Q: What surface of the target, a DUF4258 domain-containing protein from Cyanophyceae, does this antibody Fv cover?

Target: MAWKAEQEKREWHPATHSNRCFDIEKRLRDEGLDVKLVEYARTTDSILKVACIFEGPDADPHAERWKSYQETD

Starting design: VH: EVQLQQSGAELVKPGSSVKISCKTSGDTFDVELLNWVKQSHGKSLEWIGNILLEYAITRYNQKFKGKATLTVDKSSSTAYIQLNSLTSEDSAVYYCARRDIDDDDDDLDEFVYWGQGTTLTVSS VL: DIVMTQSPASLSASVGDTVTITCRASEFLLSPATWYQQKQGGSPQLLVYADNNRDDAVPSRFSGSGSGTQFSLKINRLQPEDFGTYYCQHNTISGSAFGGGTKLEIK

Structure prediction before any mutation:
Amino acid sequence: MAWKAEQEKREWHPATHSNRCFDIEKRLRDEGLDVKLVEYARTTDSILKVACIFEGPDADPHAERWKSYQETD
Amino acid sequence: EVQLQQSGAELVKPGSSVKISCKTSGDTFDVELLNWVKQSHGKSLEWIGNILLEYAITRYNQKFKGKATLTVDKSSSTAYIQLNSLTSEDSAVYYCARRDIDDDDDDLDEFVYWGQGTTLTVSS
Amino acid sequence: DIVMTQSPASLSASVGDTVTITCRASEFLLSPATWYQQKQGGSPQLLVYADNNRDDAVPSRFSGSGSGTQFSLKINRLQPEDFGTYYCQHNTISGSAFGGGTKLEIK
Repeated sequence: MAWKAEQEKREWHPATHSNRCFDIEKRLRDEGLDVKLVEYARTTDSILKVACIFEGPDADPHAERWKSYQETD
Repeated sequence: EVQLQQSGAELVKPGSSVKISCKTSGDTFDVELLNWVKQSHGKSLEWIGNILLEYAITRYNQKFKGKATLTVDKSSSTAYIQLNSLTSEDSAVYYCARRDIDDDDDDLDEFVYWGQGTTLTVSS
Repeated sequence: DIVMTQSPASLSASVGDTVTITCRASEFLLSPATWYQQKQGGSPQLLVYADNNRDDAVPSRFSGSGSGTQFSLKINRLQPEDFGTYYCQHNTISGSAFGGGTKLEIK
């Protein structure tokens, strides 16, 4: 079953490749957020092919830090 | 071609510690997880944990917390697993493994590259 | 934690047979299981995932199928070189689980 952004309840960020999810994790943790990367999923976008999915005490699916890049269709 | 070269076999006594290395060569290195897997004689494979070579961020199977410590020397592209307080239950072949890094995300989770394995024997 | 229950634990078959190995996940998985072959004395080698043959060296007689909680590896027209142990796997960034293995013996 394919991953869908509109059904995802966890904090996520789009990326061009799954390796970039690790860079996002590092950046968020360097900013002091207690989050961890738990999953990456394929999107339908031809450029932002991966959704990097985060959990943790500071994870927030509605945080302004990621809203500009949440669309996968 | 990517190669994962592990250190040689170890014969050690109970209660001691051992450190096994895994050196990566053969591609342009990017931020990627290196995984460690245990295979006891006649038994299945068990995932121990992984480490990001660039950032040294680790994740452990809860079963191995306190037993295993994963570290990295990024200047030499070498990862290490240290096993402490050894018992006969730790006797196994230990593998490092990772996925292929490419533009095609079809293999996001598959362990494409495996080290040759390091046999650890814990004997009195 | 996800548990992968693999069956059978061992299997004897003749050259030319078709065999099927199964793997059941303890919960619904969004991605297909991955299959590995381990020959005696060697490291595991990636075989297939889903119904896609990733490794160019893997013969087309190997095929994976299944979704959710049920996954299968099918080997058609079994050859002598197919002897070994087969493992299914579910892998994520934060954890991995292997099935118990299936030892395939060729008569």

A: It covers a helix bearing S18, N19, F22, D23, E25 and K26, and a strand from L37 to R42. Binder residues are marked heavy or light, numbered sequentially along each chain; unmarked residues are the target's. All structures and binding effects here are computed, not measured. Each variant is compared with the template, the best design so far.

Q: Light I93 lies against L37 through Y40. What does I to R at light position 93 do?

A: It is predicted to be severely damaging. No reliable pose emerges; a long, charged side chain probably suits this partly hydrophobic patch poorly.

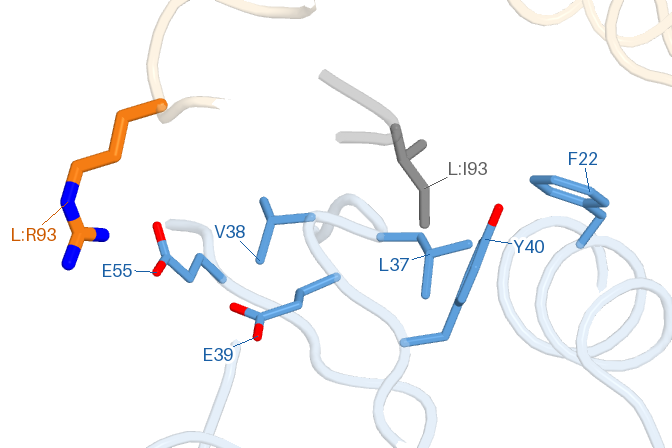
Light I to R at position 93, overlaid on the earlier pose near L37 through Y40, with the old side chain gray, the new orange and target residues blue. Dashes in these pictures mark polar contacts in a single prediction; a bond that most other predictions lack is treated as absent in the text.

Q: And L to R at light position 30, which grazes M1 and E39?

A: This is expected to enhance affinity and becomes the template. The arginine forms a salt bridge with E39, apparently outweighing repulsion from nearby R10.

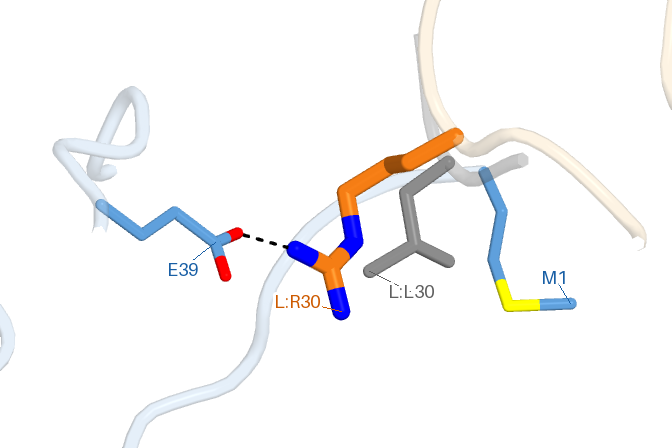
Light L to R at position 30, with M1 and E39.

Q: What about D to Y at heavy position 30, V to A at heavy 31 and I to F at light 93? The originals touch N19 and R20, N19 and F22, and the strand, respectively.

A: Affinity is expected to fall sharply. Without a dependable pose, blame cannot be assigned.

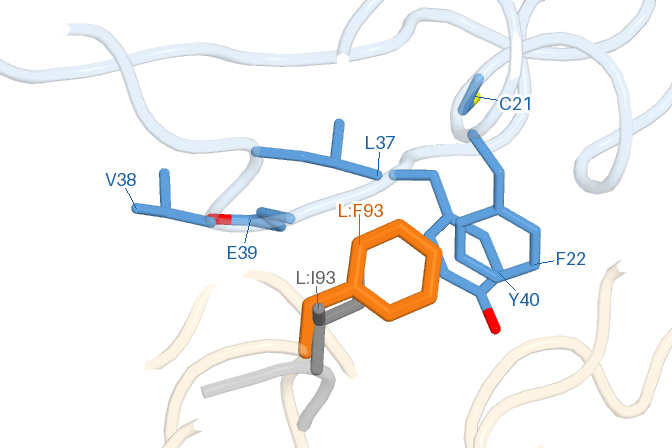
Light I to F at position 93, with F22 and L37 through Y40.

Q: Heavy D102 and D107 lack steady contacts. Suppose D to S at position 102 and D to E at 107?

A: The pair is predicted to be tolerated, leaving the template unchanged. Heavy S102 hydrogen-bonds to H17 and heavy E107 to R42's backbone, perhaps too exposed to water to help.

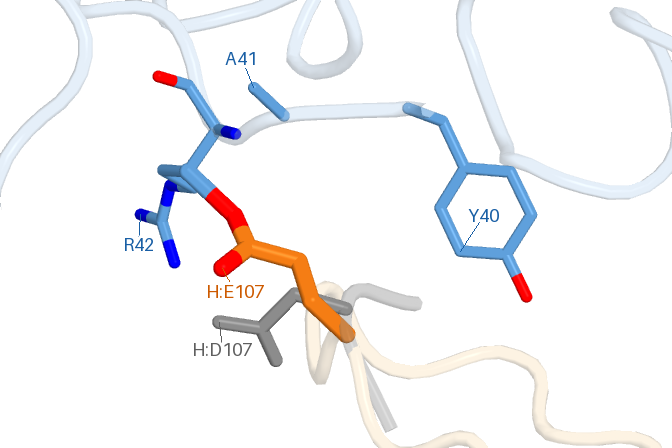
Heavy D to E at position 107, with Y40, A41 and R42.

Q: Heavy L33 rests on F22; heavy Y55 hydrogen-bonds to D23 and leans on K26. What of L to F at position 33 with Y to F at 55?

A: Together they are predicted to be very damaging. The pose becomes uncertain; crowding at F22 or losing the hydroxyl that bonds D23 could be responsible.

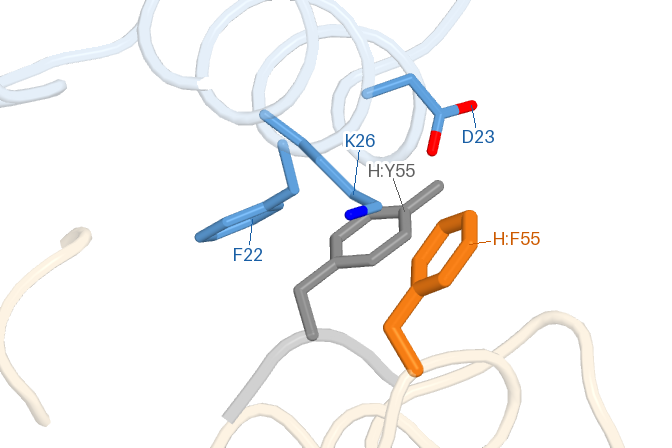
Heavy Y to F at position 55, with F22, D23 and K26.

Q: Heavy I101 only brushes N19. How does I to F at position 101 fare?

A: It is predicted to be tolerated and is not kept. The ring settles against H17 and N19, without evident benefit.

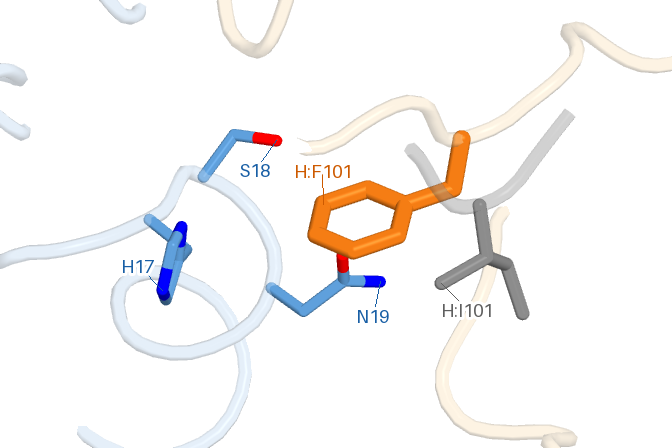
Heavy I to F at position 101, with H17, S18 and N19.

Q: Heavy V31 meets N19 and F22, and light R30 pairs with E39. What about V to S at heavy position 31 with R to K at light 30?

A: They are expected to reduce affinity. Serine scarcely reaches the helix, and lysine loses the salt bridge while remaining near R10. Either could matter.

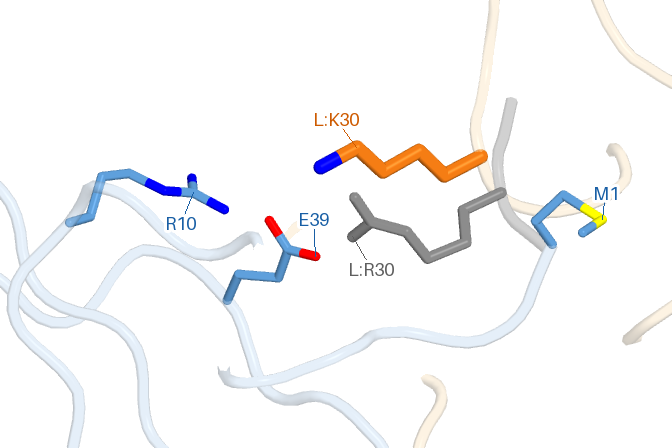
Light R to K at position 30, with M1, R10 and E39.

Q: Heavy R99 hydrogen-bonds to S18 and Y40; heavy D103 skims H17 and K49. Take R to K at position 99 and D to L at 103.

A: This variant is predicted to be damaging. Leucine makes only glancing contacts and lysine holds none, perhaps lacking arginine's reach and multiple donors. Heavy-chain bonds to N19 and R20 also disappear.

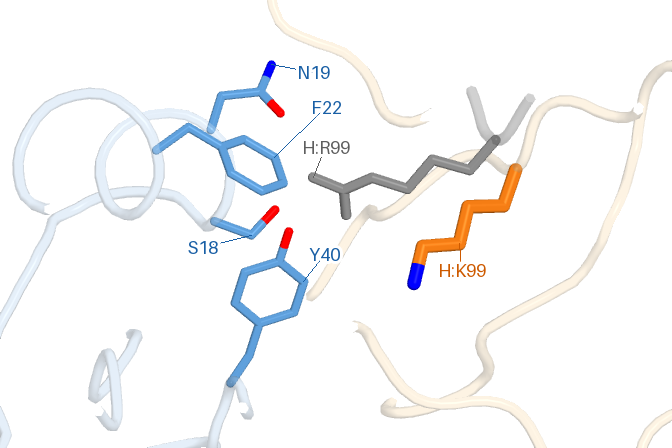
Heavy R to K at position 99, with S18, N19, F22 and Y40.

Q: And T to Q at heavy position 58, which hardly reaches K36?

A: Predicted affinity holds steady, and the template stays. Glutamine remains equally peripheral.

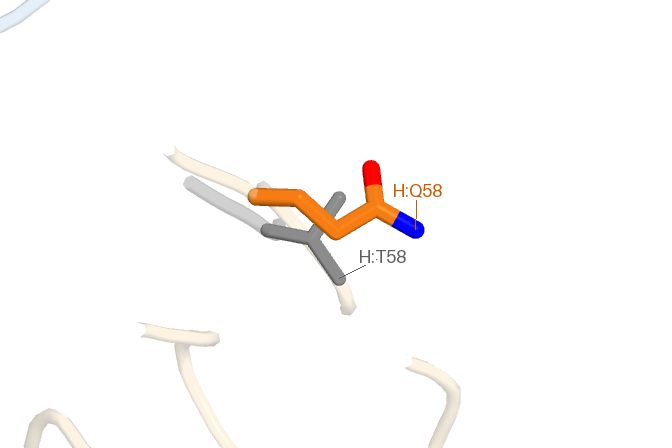
Heavy T to Q at position 58, with no target residue close enough to draw.

Q: Consider E to D at heavy position 32, L to Y at heavy 52 and I to Y at light 93. The originals contact N19, F22 and the strand, respectively.

A: The trio is expected to reduce affinity. The tyrosines add hydrogen bonds, but the shorter aspartate loses its bond to N19, and heavy Y55 its bond to D23. The new rings may disturb the existing fit.

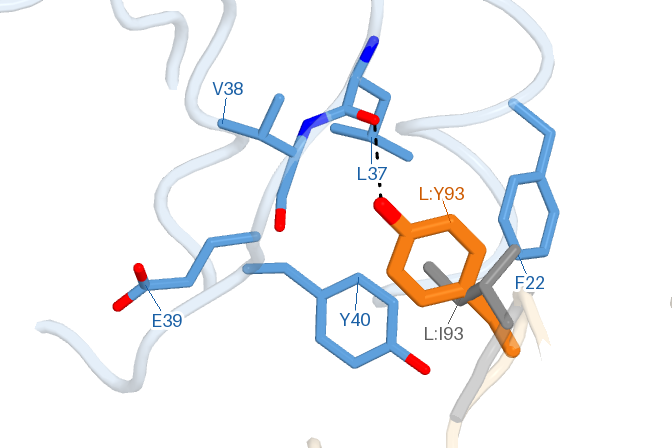
Light I to Y at position 93, near F22 and L37 through Y40, with the old binder overlaid on the new pose.

Q: Heavy I101 grazes N19, heavy D103 grazes H17 and K49, and light T92 has no steady partner. What of I to F at position 101, D to Y at 103 and T to L at 92?

A: The combination is predicted to be advantageous and becomes the template. Both rings press against H17, leucine meets E39, and heavy D106 bonds to S18. This seemingly outweighs lost bonds to N19 and R20. The phenylalanine alone was neutral, so its companions probably contribute.

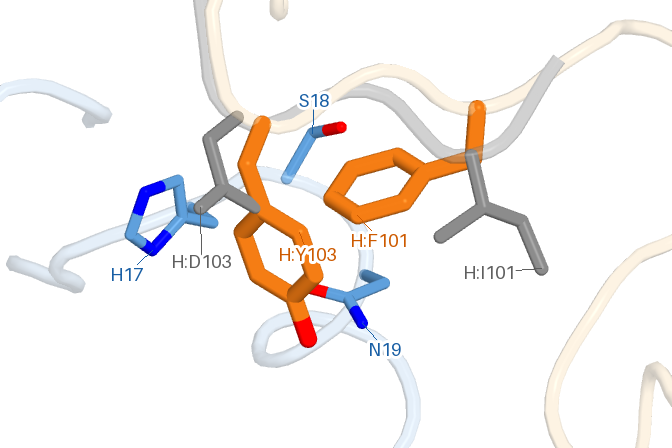
Heavy D to Y at position 103 and I to F at 101, with H17, S18 and N19.

Q: Heavy L33 touches F22, and heavy F101 touches H17 and N19. Suppose L to M at position 33 and F to R at 101?

A: A steep drop in affinity is expected. Methionine still meets F22, but arginine finds no lasting partner and heavy D106 releases H17 and S18, suggesting that this patch loosens.

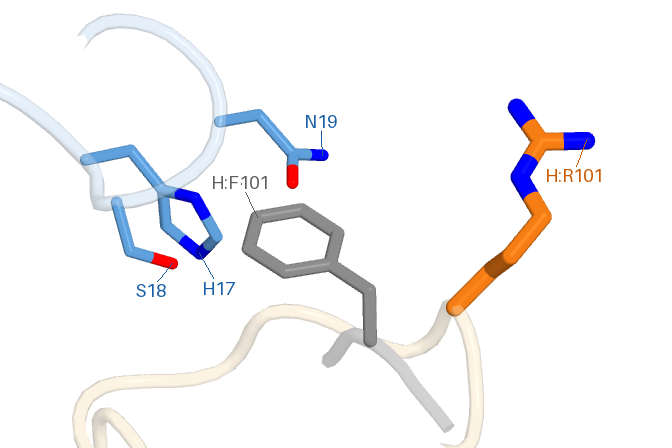
Heavy F to R at position 101, with H17, S18 and N19.

Q: What about heavy Y to K at position 55, R to K at 99 and D to E at 107? The originals contact D23 and K26, S18 and Y40, and, faintly, R42.

A: These are predicted to be damaging. Heavy K55 forms a salt bridge with D23, but the other two hold nothing. The pose shifts, shedding contacts with F22, E25 and R29, which may cost more than the bridge provides.

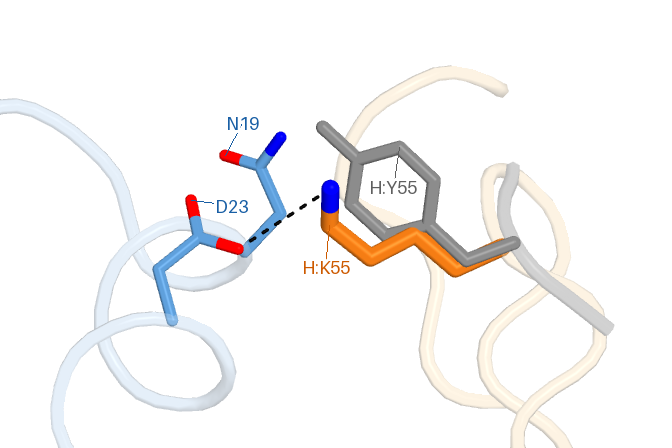
Heavy Y to K at position 55, near N19 and D23, with the old binder overlaid on the new pose.

Q: Heavy L33 sits on F22, and light S94 hydrogen-bonds to V38's backbone. What follows from L to P at position 33 and S to P at 94?

A: They are expected to reduce affinity greatly. Both prolines still touch those partners, but the bonds to V38 vanish, plausibly because proline has neither a backbone NH nor a hydroxyl.

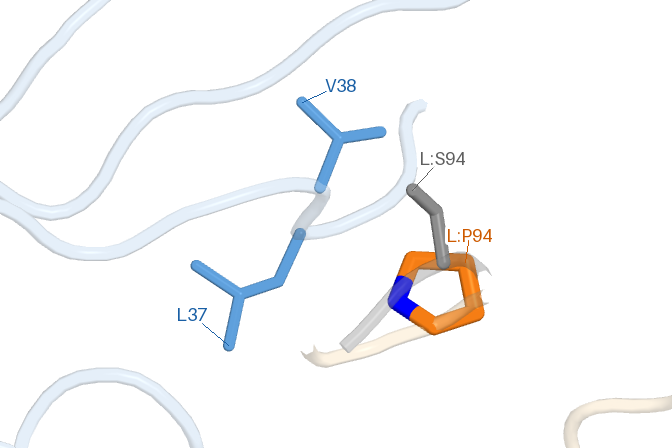
Light S to P at position 94, with L37 and V38.

Q: Heavy V31 contacts F22; heavy D106 touches H17 and bonds to S18. How about V to W at position 31 and D to T at 106?

A: This is predicted to be highly damaging. Tryptophan lies on N19 and D23 instead, and threonine trades S18 for R42 and V50, apparently poor exchanges.

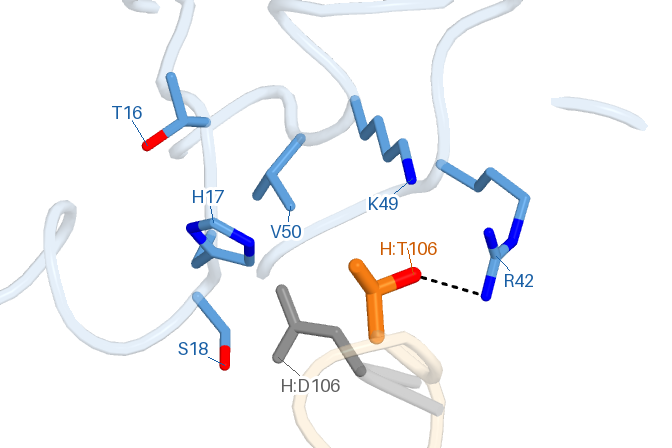
Heavy D to T at position 106, with H17, S18, R42 and V50.

Q: Heavy L52 rests against F22, and heavy L108 skims Y40. What of L to N at position 52 and L to F at 108?

A: They are expected to enhance affinity, giving a new template. Phenylalanine nestles among S18, Y40, A41, R42 and V50. Asparagine largely withdraws from F22, which heavy Y55 now touches. Either change could underlie the gain.

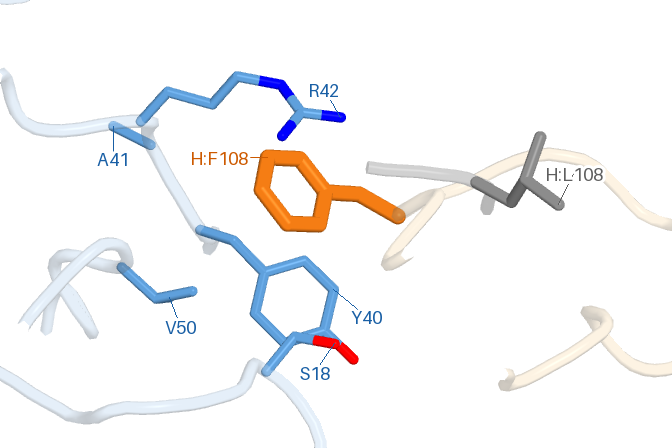
Heavy L to F at position 108, with S18, Y40, A41, R42 and V50.

Q: Given those contacts, what does F to R at heavy position 108 do?

A: It is predicted to be tolerated, and the template stands. Arginine only brushes Y40, but heavy D107 gains a salt bridge with R42, possibly compensating. The ring seems dispensable.

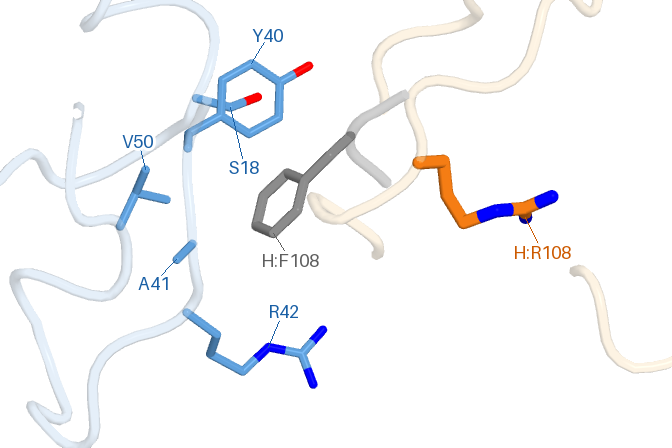
Heavy F to R at position 108, with S18, Y40, R42 and V50.

Q: Heavy Y103 lies on H17 and hydrogen-bonds to it and N19. And Y to H at position 103?

A: Little change in affinity is expected, and tyrosine stays. Histidine preserves the H17 contacts, suggesting the N19 bond matters little.

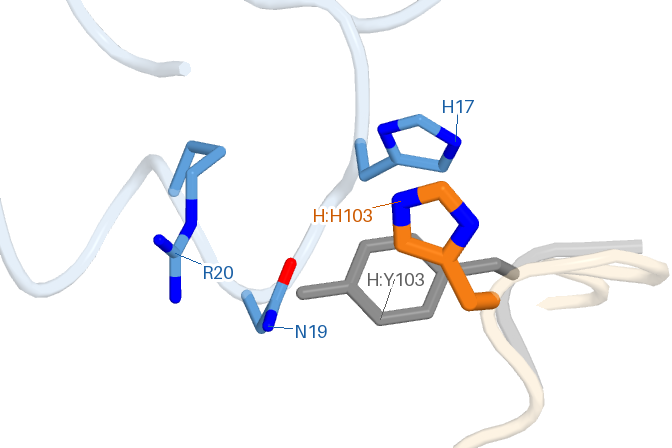
Heavy Y to H at position 103, with H17, N19 and R20.

Q: Which design is best overall?

A: The template with heavy N52, F101, Y103 and F108 and light R30 and L92. It is predicted to bind far better than the start, with a confidently modelled interface.

Final design: VH: EVQLQQSGAELVKPGSSVKISCKTSGDTFDVELLNWVKQSHGKSLEWIGNINLEYAITRYNQKFKGKATLTVDKSSSTAYIQLNSLTSEDSAVYYCARRDFDYDDDDFDEFVYWGQGTTLTVSS VL: DIVMTQSPASLSASVGDTVTITCRASEFLRSPATWYQQKQGGSPQLLVYADNNRDDAVPSRFSGSGSGTQFSLKINRLQPEDFGTYYCQHNLISGSAFGGGTKLEIK

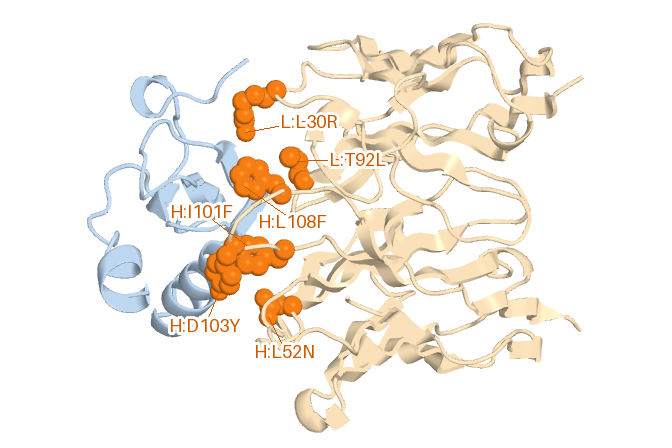
The final complex, with the target pale blue, the binder pale orange and side chains that differ from the start as orange spheres.

Q: What does this target want from a binder?

A: Along the strand, the predictions favor light R30 pairing with E39, compact hydrophobic light I93, and light S94 bonding to V38. Along the helix, they favor modest aliphatic residues at heavy 31 and 33 against F22, heavy Y55 at D23, and heavy R99 and D106 at S18. Heavy R59's salt bridge to E25 persists but is untested. Rings at heavy 101 and 103 suit H17, while heavy 108 accepts phenylalanine or arginine.

They disfavor arginine at light 93 and, less certainly because those edits came in groups, aromatics there, proline at light 94, lysine replacing light R30 or heavy R99, and substitutions at heavy 31, 33 or 55.